Side-chain changes in a nanobody designed against an HMA2 domain-containing protein

The site on this HMA2 domain-containing protein from Anaerobiospirillum posed a problem of mixed chemistry. Leucine, isoleucine, valine and proline offered nonpolar surface, while histidine, serine and glutamate lay close by. A binder had to cover the former without leaving the latter short of water or polar partners. All structures were computed, and each effect on binding was inferred from a structure prediction model's assessment of the interface, not from measurement.

Target sequence: MSLLKSLIPAKTKANYIVSQVEVASLIPGRLRVICKALKTDADLRRQVEEQLQSVGAISSYKINDITGSVLIHYETEKVSKDKFLTELLLLAHEKLHKARA

Starting nanobody: QVQLQESGGGSVQPGGSLTLSCAASGYTSSFFAMGWFRQAPGKENEGVAAISADGGKTTYADSVKGRFTISRDNAKDTVYLRMNSLKPEDTAIYYCASGFSPTLSSDDWYYWGQGTQVTVSS

In silico complex, binder last:
């Protein structure tokens, strides 16, 4: 079973995802990550799209399968309604801040 | 780990003023919305004021509008609550918090300080 399936707790999913990506940028309402596996793994691309589409707070996303870039726009006022997105953003922020230290 | 530390609490007479500060560490200052909450003994946590990450949006509880002002200095990673015309009803422990949007619902906030006591009495 993929780690992106709904049976896995939101915090566990977010932690795994952040461990697998480079956080390229993060500002309020916009997150960009790089996942090189997306360049060659069509099944992973499909799974990522399913997860992103299930998150009501995400207003749009774009996956670039040439570069592995995922650009996510989200509504800051809705983040608290989705535990996965909440944990993802907290962990991504920690990772980006740690990389800049 | 994001860490928040409040300061500036104390005792004042009714009608007095205090300014609370919240120093933040462990994060990029322009990412989080910031807020002030308070809790009096035996009462539920109450949102007081909140400010968006860029400072462009503020929200106040009706009980403090016109008396309290929230502000932030992102270069110093610091958030302020200027409290004027203080009343005995403002007596509480005041907590600084960070989250994603400037709401007054405590469930929307993720990092919390330890609190600073404000006491308003004659």
């Amino acid at each position: 079973m993929s780690l992106l399936k709904s049976l896995i707790p939101a915090k566990t999913k977010a932690n795994y995802i952040v461990s697998q990506v480079e956080v390229a940028s993060l500002i309020p309402g916009r997150l960009r990550v790089i996942c090189k596996a997306l360049k060659t793994d069509a099944d992973l691309r499909r799974q990522v799209e399913e997860q992103l589409q299930s998150v009501g707070a995400i207003s749009s996303y774009k996956i670039n399968d040439i570069t592995g870039s995922v650009l996510i726009h989200y509504e800051t006022e809705k983040v608290s309604k989705d535990k996965f997105l909440t944990e993802l953003l907290l962990l991504a922020h920690e990772k980006l801040h740690k990389a800049r230290a | 780990q994001v860490q928040l530390q409040e300061s500036g609490g104390g005792s004042v007479q009714p009608g007095g003023s205090l300014t609370l500060s919240c120093a933040a560490s462990g994060y990029t200052s322009s990412f989080f919305a910031m807020g002030w909450f308070r809790q009096a003994p035996g009462k539920e946590n109450e949102g007081v004021a909140a400010i968006s990450a860029d400072g462009g949006k503020t929200t106040y509880a009706d009980s403090v509008k016109g008396r309290f002002t929230i502000s932030r200095d992102n270069a110093k990673d610091t958030v302020y609550l200027r409290m004027n015309s203080l009343k005995p009803e403002d007596t509480a422990i005041y907590y600084c918090a960070s989250g994603f949007s400037p709401t007054l619902s405590s469930d929307d906030w993720y990092y919390w300080g330890q609190g600073t006591q404000v006491t308003v009495s004659s």

Residues were numbered sequentially along each chain, not by an antibody scheme. In the starting model, the nanobody's CDR1 loop lay against target Leu26, Ile27, Pro28, Leu90 and His93, while CDR3 met target Glu77, Val79, Ser80, Thr86, Leu89 and Leu90. Each mutation was made in the best nanobody so far, the incumbent, and compared with it.

The first trial, Phe100Trp, changed a CDR3 residue that packed against target Val79, Leu89 and Leu90. The modelled interface deteriorated sharply, and the variant could not be placed with confidence. Tryptophan is also aromatic, but its larger ring system may not have fitted among these aliphatic side chains.

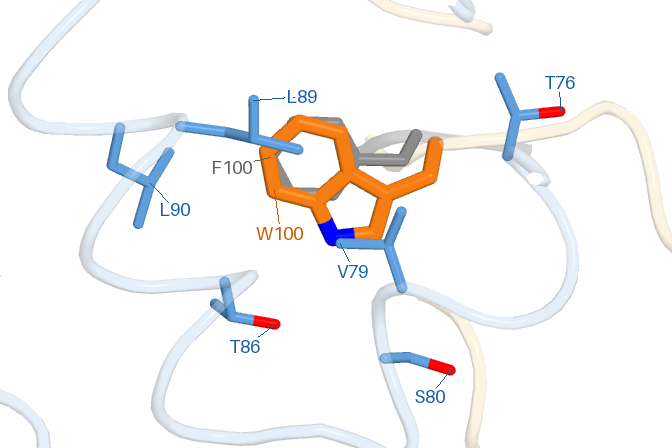
Phe100Trp with target Val79, Leu89 and Leu90, showing the old side chain in gray, the new one in orange and target residues in blue. Dashes in these pictures mark polar contacts in a single prediction; the text follows the consensus of the predictions, so the two can differ.

Phe31Met replaced a CDR1 ring that bridged target Leu26, Ile27, Pro28 and His93. Predicted binding was much weaker, and no reliable binding mode emerged. Methionine kept the nonpolar character, but its flexible chain probably could not substitute for a flat, rigid face.

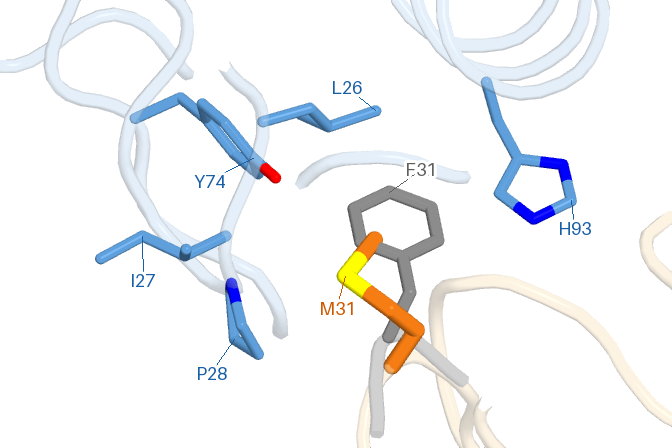
Phe31Met with target Leu26, Ile27, Pro28 and His93.

Ser101Thr added a methyl group to a CDR3 residue resting on target Glu77. The result was a far poorer modelled interface, with the nanobody's position uncertain. Since the hydroxyl was retained, the likely difficulty was branching close to the backbone.

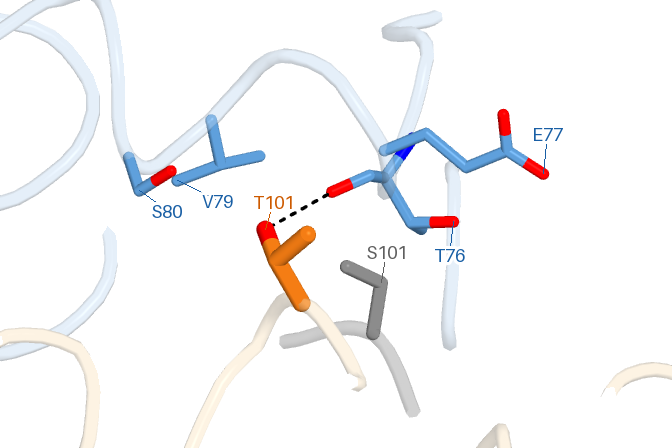
Ser101Thr with target Thr76, Glu77, Val79 and Ser80.

Phe31Ile put a branched aliphatic group in place of the ring lying on target Leu26, Ile27, Pro28 and His93. Predicted binding weakened greatly. No dependable complex was obtained, perhaps because isoleucine was too short to span both the nonpolar stretch and the histidine.

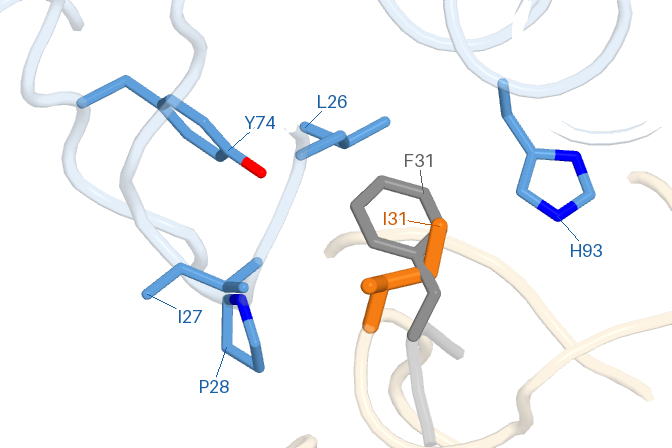
Phe31Ile with target Leu26, Ile27, Pro28 and His93.

Next, Phe32Asn altered the neighbouring CDR1 residue, which touched target Leu90 and His93. The modelled interface deteriorated severely, leaving the new contacts undefined. A small polar amide would be expected to cover this surface poorly, although the ring may also have supported the loop itself.

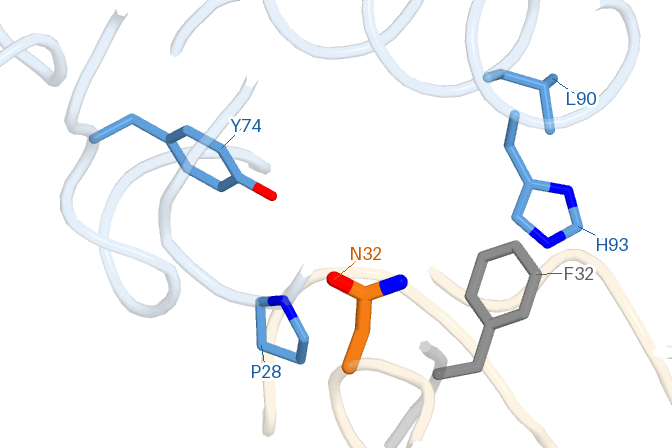
Phe32Asn with target Pro28, Tyr74, Leu90 and His93.

Phe31Trp enlarged the aromatic group that met target Leu26, Ile27, Pro28 and His93. Predicted binding was far weaker, and the model found no convincing placement. Aromatic character alone was evidently insufficient, and the size and outline of the ring probably mattered too.

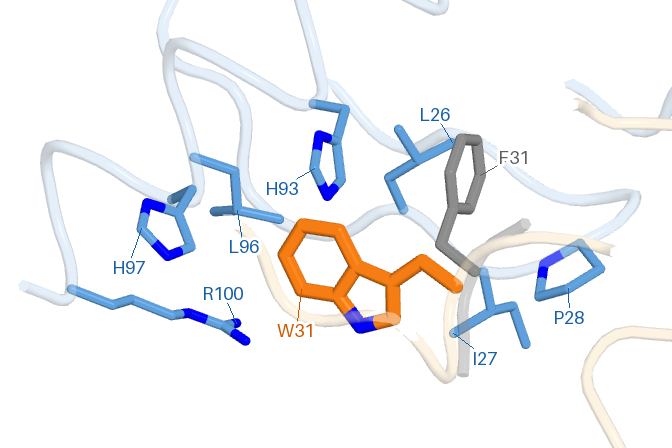
Phe31Trp with target Leu26, Ile27, Pro28, His93 and His97.

Ser29Phe introduced a large side chain at a CDR1 position that had no consistent contact with the target. The modelled interface improved, and this variant became the incumbent. Phe29 made no consistent contact either, so direct packing did not explain the gain. Many antibodies tuck a hydrophobic residue beneath CDR1 here, and the ring may have steadied the loop in that way.

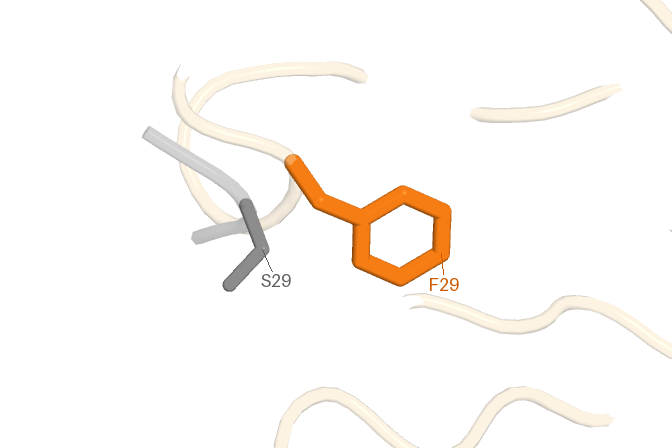
Ser29Phe, with no target residue near enough to be drawn.

With Phe29 in place, Phe31Pro exchanged the ring contacting target Leu26, Ile27, Pro28 and His93 for proline. A large drop in predicted binding followed, and the complex was poorly defined. Proline lacked the reach of phenylalanine and may also have distorted the CDR1 backbone.

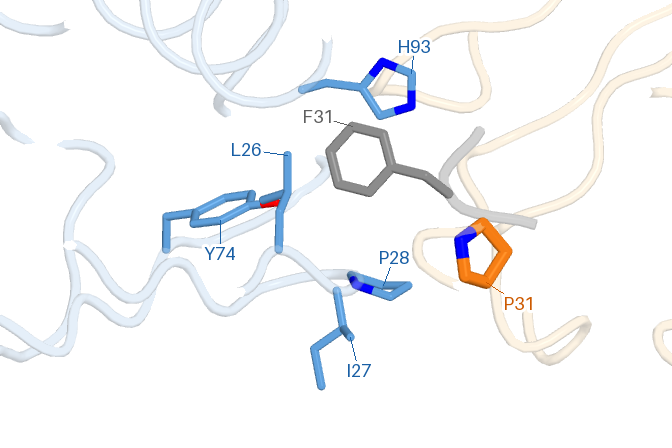
Phe31Pro with target Leu26, Ile27, Pro28 and His93.

Phe31Leu placed another nonpolar residue at the position facing target Leu26, Ile27, Pro28 and His93. The modelled interface deteriorated, though less drastically than in the earlier trials at this position, and the placement was again unreliable. Leucine branches at the same carbon as phenylalanine and may have partly mimicked its shape without supplying the flat face.

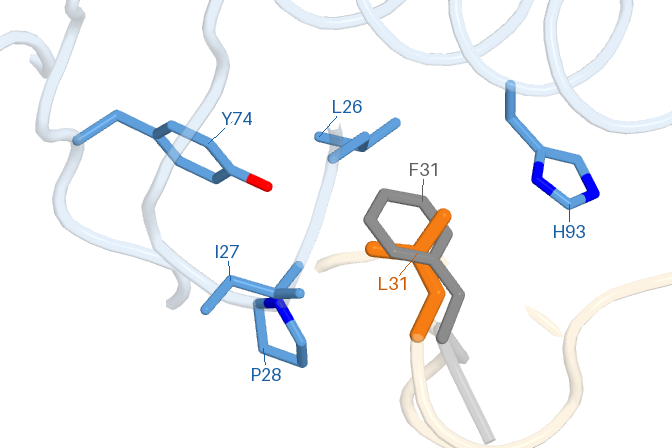
Phe31Leu with target Leu26, Ile27, Pro28 and His93.

Tyr27Gln changed a CDR1 aromatic residue that lay against target His93. Predicted binding was weaker. Gln27 only grazed target His93 and His97, suggesting that a flexible amide was a poorer packing partner for histidine than the tyrosine ring.

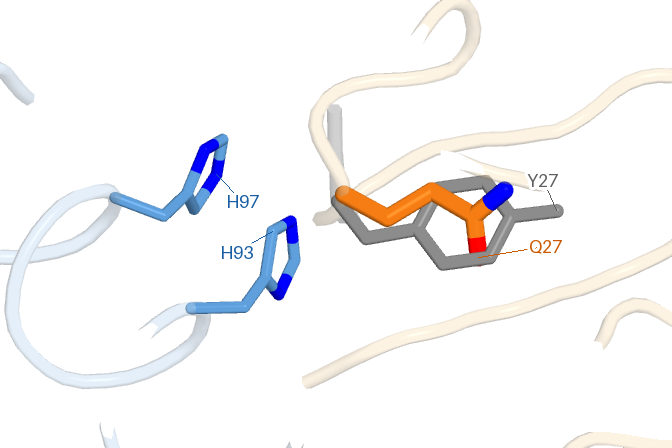
Tyr27Gln with target His93 and His97.

Phe100Lys brought a positive charge to the CDR3 position that, in this incumbent, touched target Val79, Thr86, Leu89 and Leu90. The modelled interface became much poorer, and no trustworthy arrangement of the chains was found. Burying an ammonium group in such largely nonpolar surroundings would probably be costly.

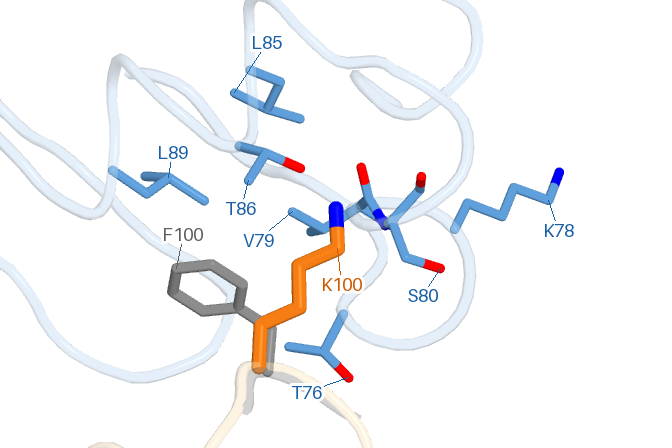
Phe100Lys, overlaid on the earlier design's pose, with target Val79, Thr86 and Leu89.

In CDR2, Ala53Ser added a hydroxyl to a residue that just brushed target Pro28. Predicted binding was stronger, and the new incumbent carried Ser53 along with Phe29. The serine remained in only marginal contact with target Pro28, so the contacts offered no explanation for the improvement.

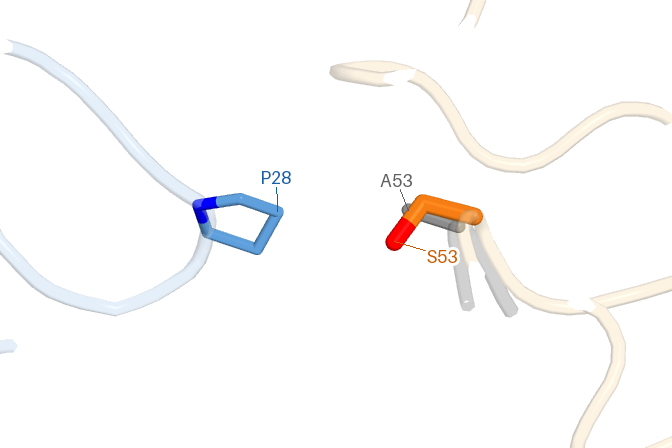
Ala53Ser with target Pro28.

Ser101Pro replaced the CDR3 serine that sat against target Glu77. The modelled interface deteriorated heavily, and the binding mode was unresolved. Proline restricts the backbone and, like threonine, adds bulk near it, which this position seemed unable to accommodate.

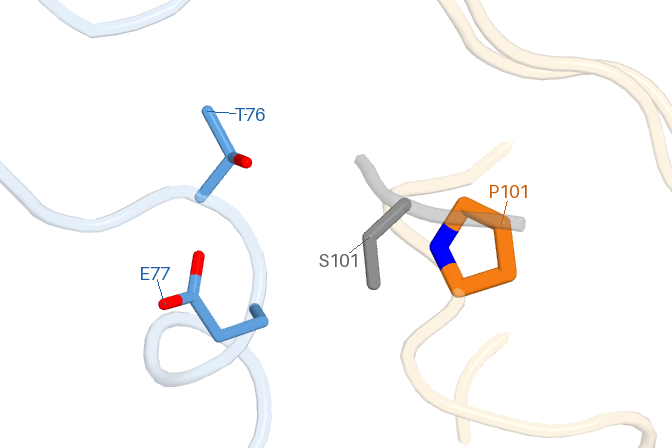
Ser101Pro, overlaid on the earlier design's pose, with target Thr76 and Glu77.

Asp108Tyr altered a CDR3 residue that both packed against target Ser80 and formed a hydrogen bond with it. Predicted binding weakened. Tyr108 kept the packing but not the bond. Elsewhere, nanobody Lys57 gained a salt bridge to target Glu77, while nanobody Thr28 lost a hydrogen bond to target His97. The new ion pair apparently did not make up for the lost bonds.

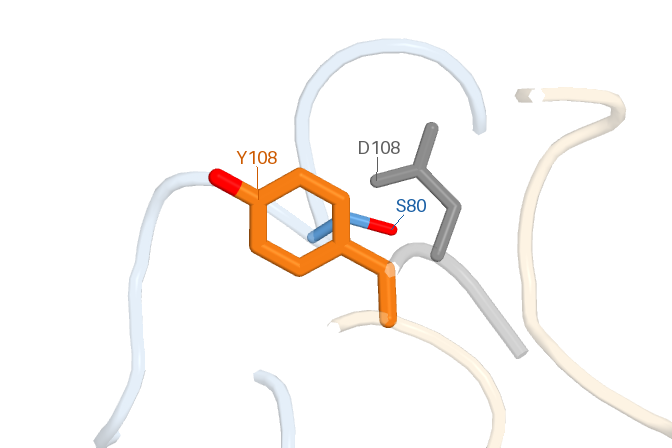
Asp108Tyr with target Ser80.

Gly26Ala added a methyl group to a CDR1 residue in glancing contact with target His97. The modelled interface was much poorer. Ala26 touched the histidine just as lightly, but nanobody Phe31 lost its packing on target His93, and nanobody Phe32 its packing on target Leu90. Glycine permits backbone angles that alanine disfavors, so the mutation may have shifted the loop.

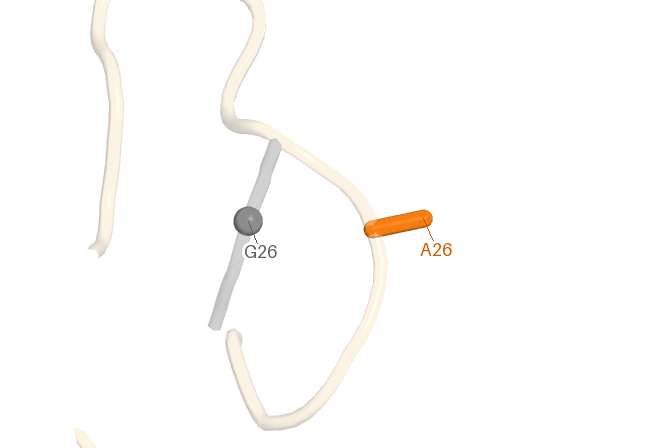
Gly26Ala, with the old binder overlaid on the new pose and no target residue near enough to be drawn.

Thr28Arg changed a CDR1 residue that packed on target His93, made a backbone hydrogen bond with it, and also hydrogen-bonded to target His97. Predicted binding fell steeply, and the nanobody had no well-defined position. A long, charged side chain probably could not reproduce the close fit of threonine beside the histidines.

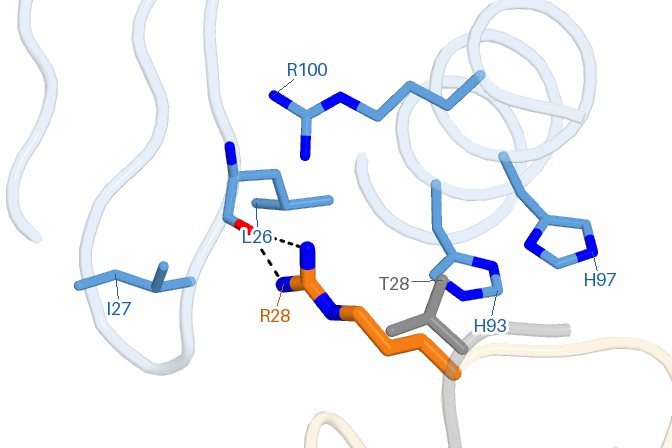
Thr28Arg with target Leu26, Ile27, His93, His97 and Arg100.

Tyr27Thr substituted a small polar residue for the CDR1 ring resting on target His93. The modelled interface deteriorated greatly. Thr27 formed a hydrogen bond to target His93 and a backbone hydrogen bond to target His97, but nanobody Thr28 no longer packed on His93, nor nanobody Phe32 on target Leu90. Together with the glutamine result, this suggested that polar groups could not replace the ring's packing, even when they found partners.

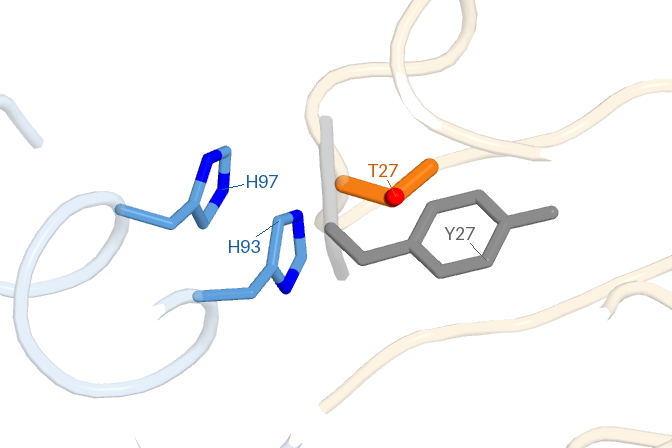
Tyr27Thr with target His93 and His97.

Ser101Ala removed the hydroxyl from the CDR3 residue touching target Glu77. Predicted binding was stronger, and the mutation was kept. Ala101 packed against target Thr76 as well as Glu77, although nanobody Phe32 lost contact with target Leu90. Given the threonine and proline results, the position seemed to suit a small, unbranched side chain, with no need for a hydroxyl.

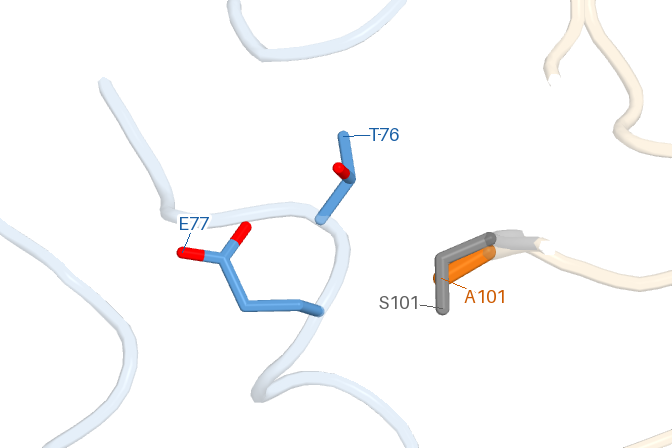
Ser101Ala with target Thr76 and Glu77.

The best design overall combined Ser29Phe, Ala53Ser and Ser101Ala. Its predicted binding was much stronger than that of the starting nanobody, although confidence in the modelled interface was only moderate.

Final nanobody: QVQLQESGGGSVQPGGSLTLSCAASGYTFSFFAMGWFRQAPGKENEGVAAISSDGGKTTYADSVKGRFTISRDNAKDTVYLRMNSLKPEDTAIYYCASGFAPTLSSDDWYYWGQGTQVTVSS

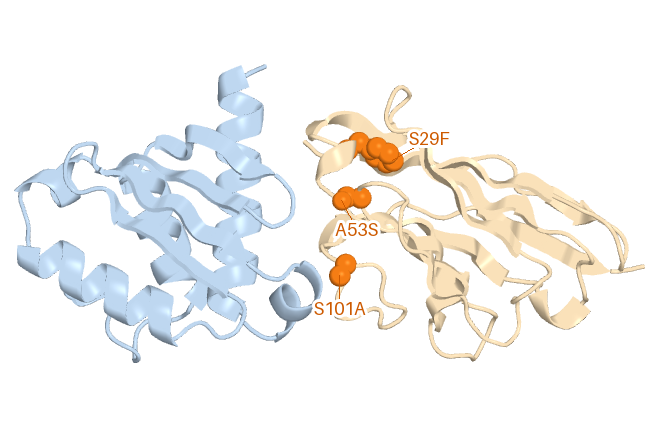
The whole final complex, with the target in pale blue, the nanobody in pale orange and the side chains of Ser29Phe, Ala53Ser and Ser101Ala as orange spheres.

The predictions favored a binder that covered two nonpolar patches with phenylalanine: Phe31 on target Leu26, Ile27, Pro28 and the adjacent His93, and Phe100 on target Val79, Leu89 and Leu90. Around target His93 and His97, they favored aromatic rings at nanobody positions 27 and 32, a compact threonine at 28 and glycine at 26, with the last two making backbone hydrogen bonds in the final model. In CDR3, they preferred alanine at 101 against target Thr76 and Glu77, and aspartate at 108 as a hydrogen-bond partner for target Ser80. Nanobody Tyr110 and Tyr111 also covered target Leu90 but were never varied. Phe29 and Ser53 helped despite little or no target contact, possibly by shaping their loops.

The changes to avoid, on these predictions, were tryptophan at nanobody position 31 or 100, aliphatic substitutes at 31, long cationic side chains at 28 or 100, polar replacements for the rings at 27 and 32, tyrosine at 108, and extra bulk near the backbone at 26 or 101. Close-fitting side chains appeared to matter more to this target than added hydrogen bonds or salt bridges.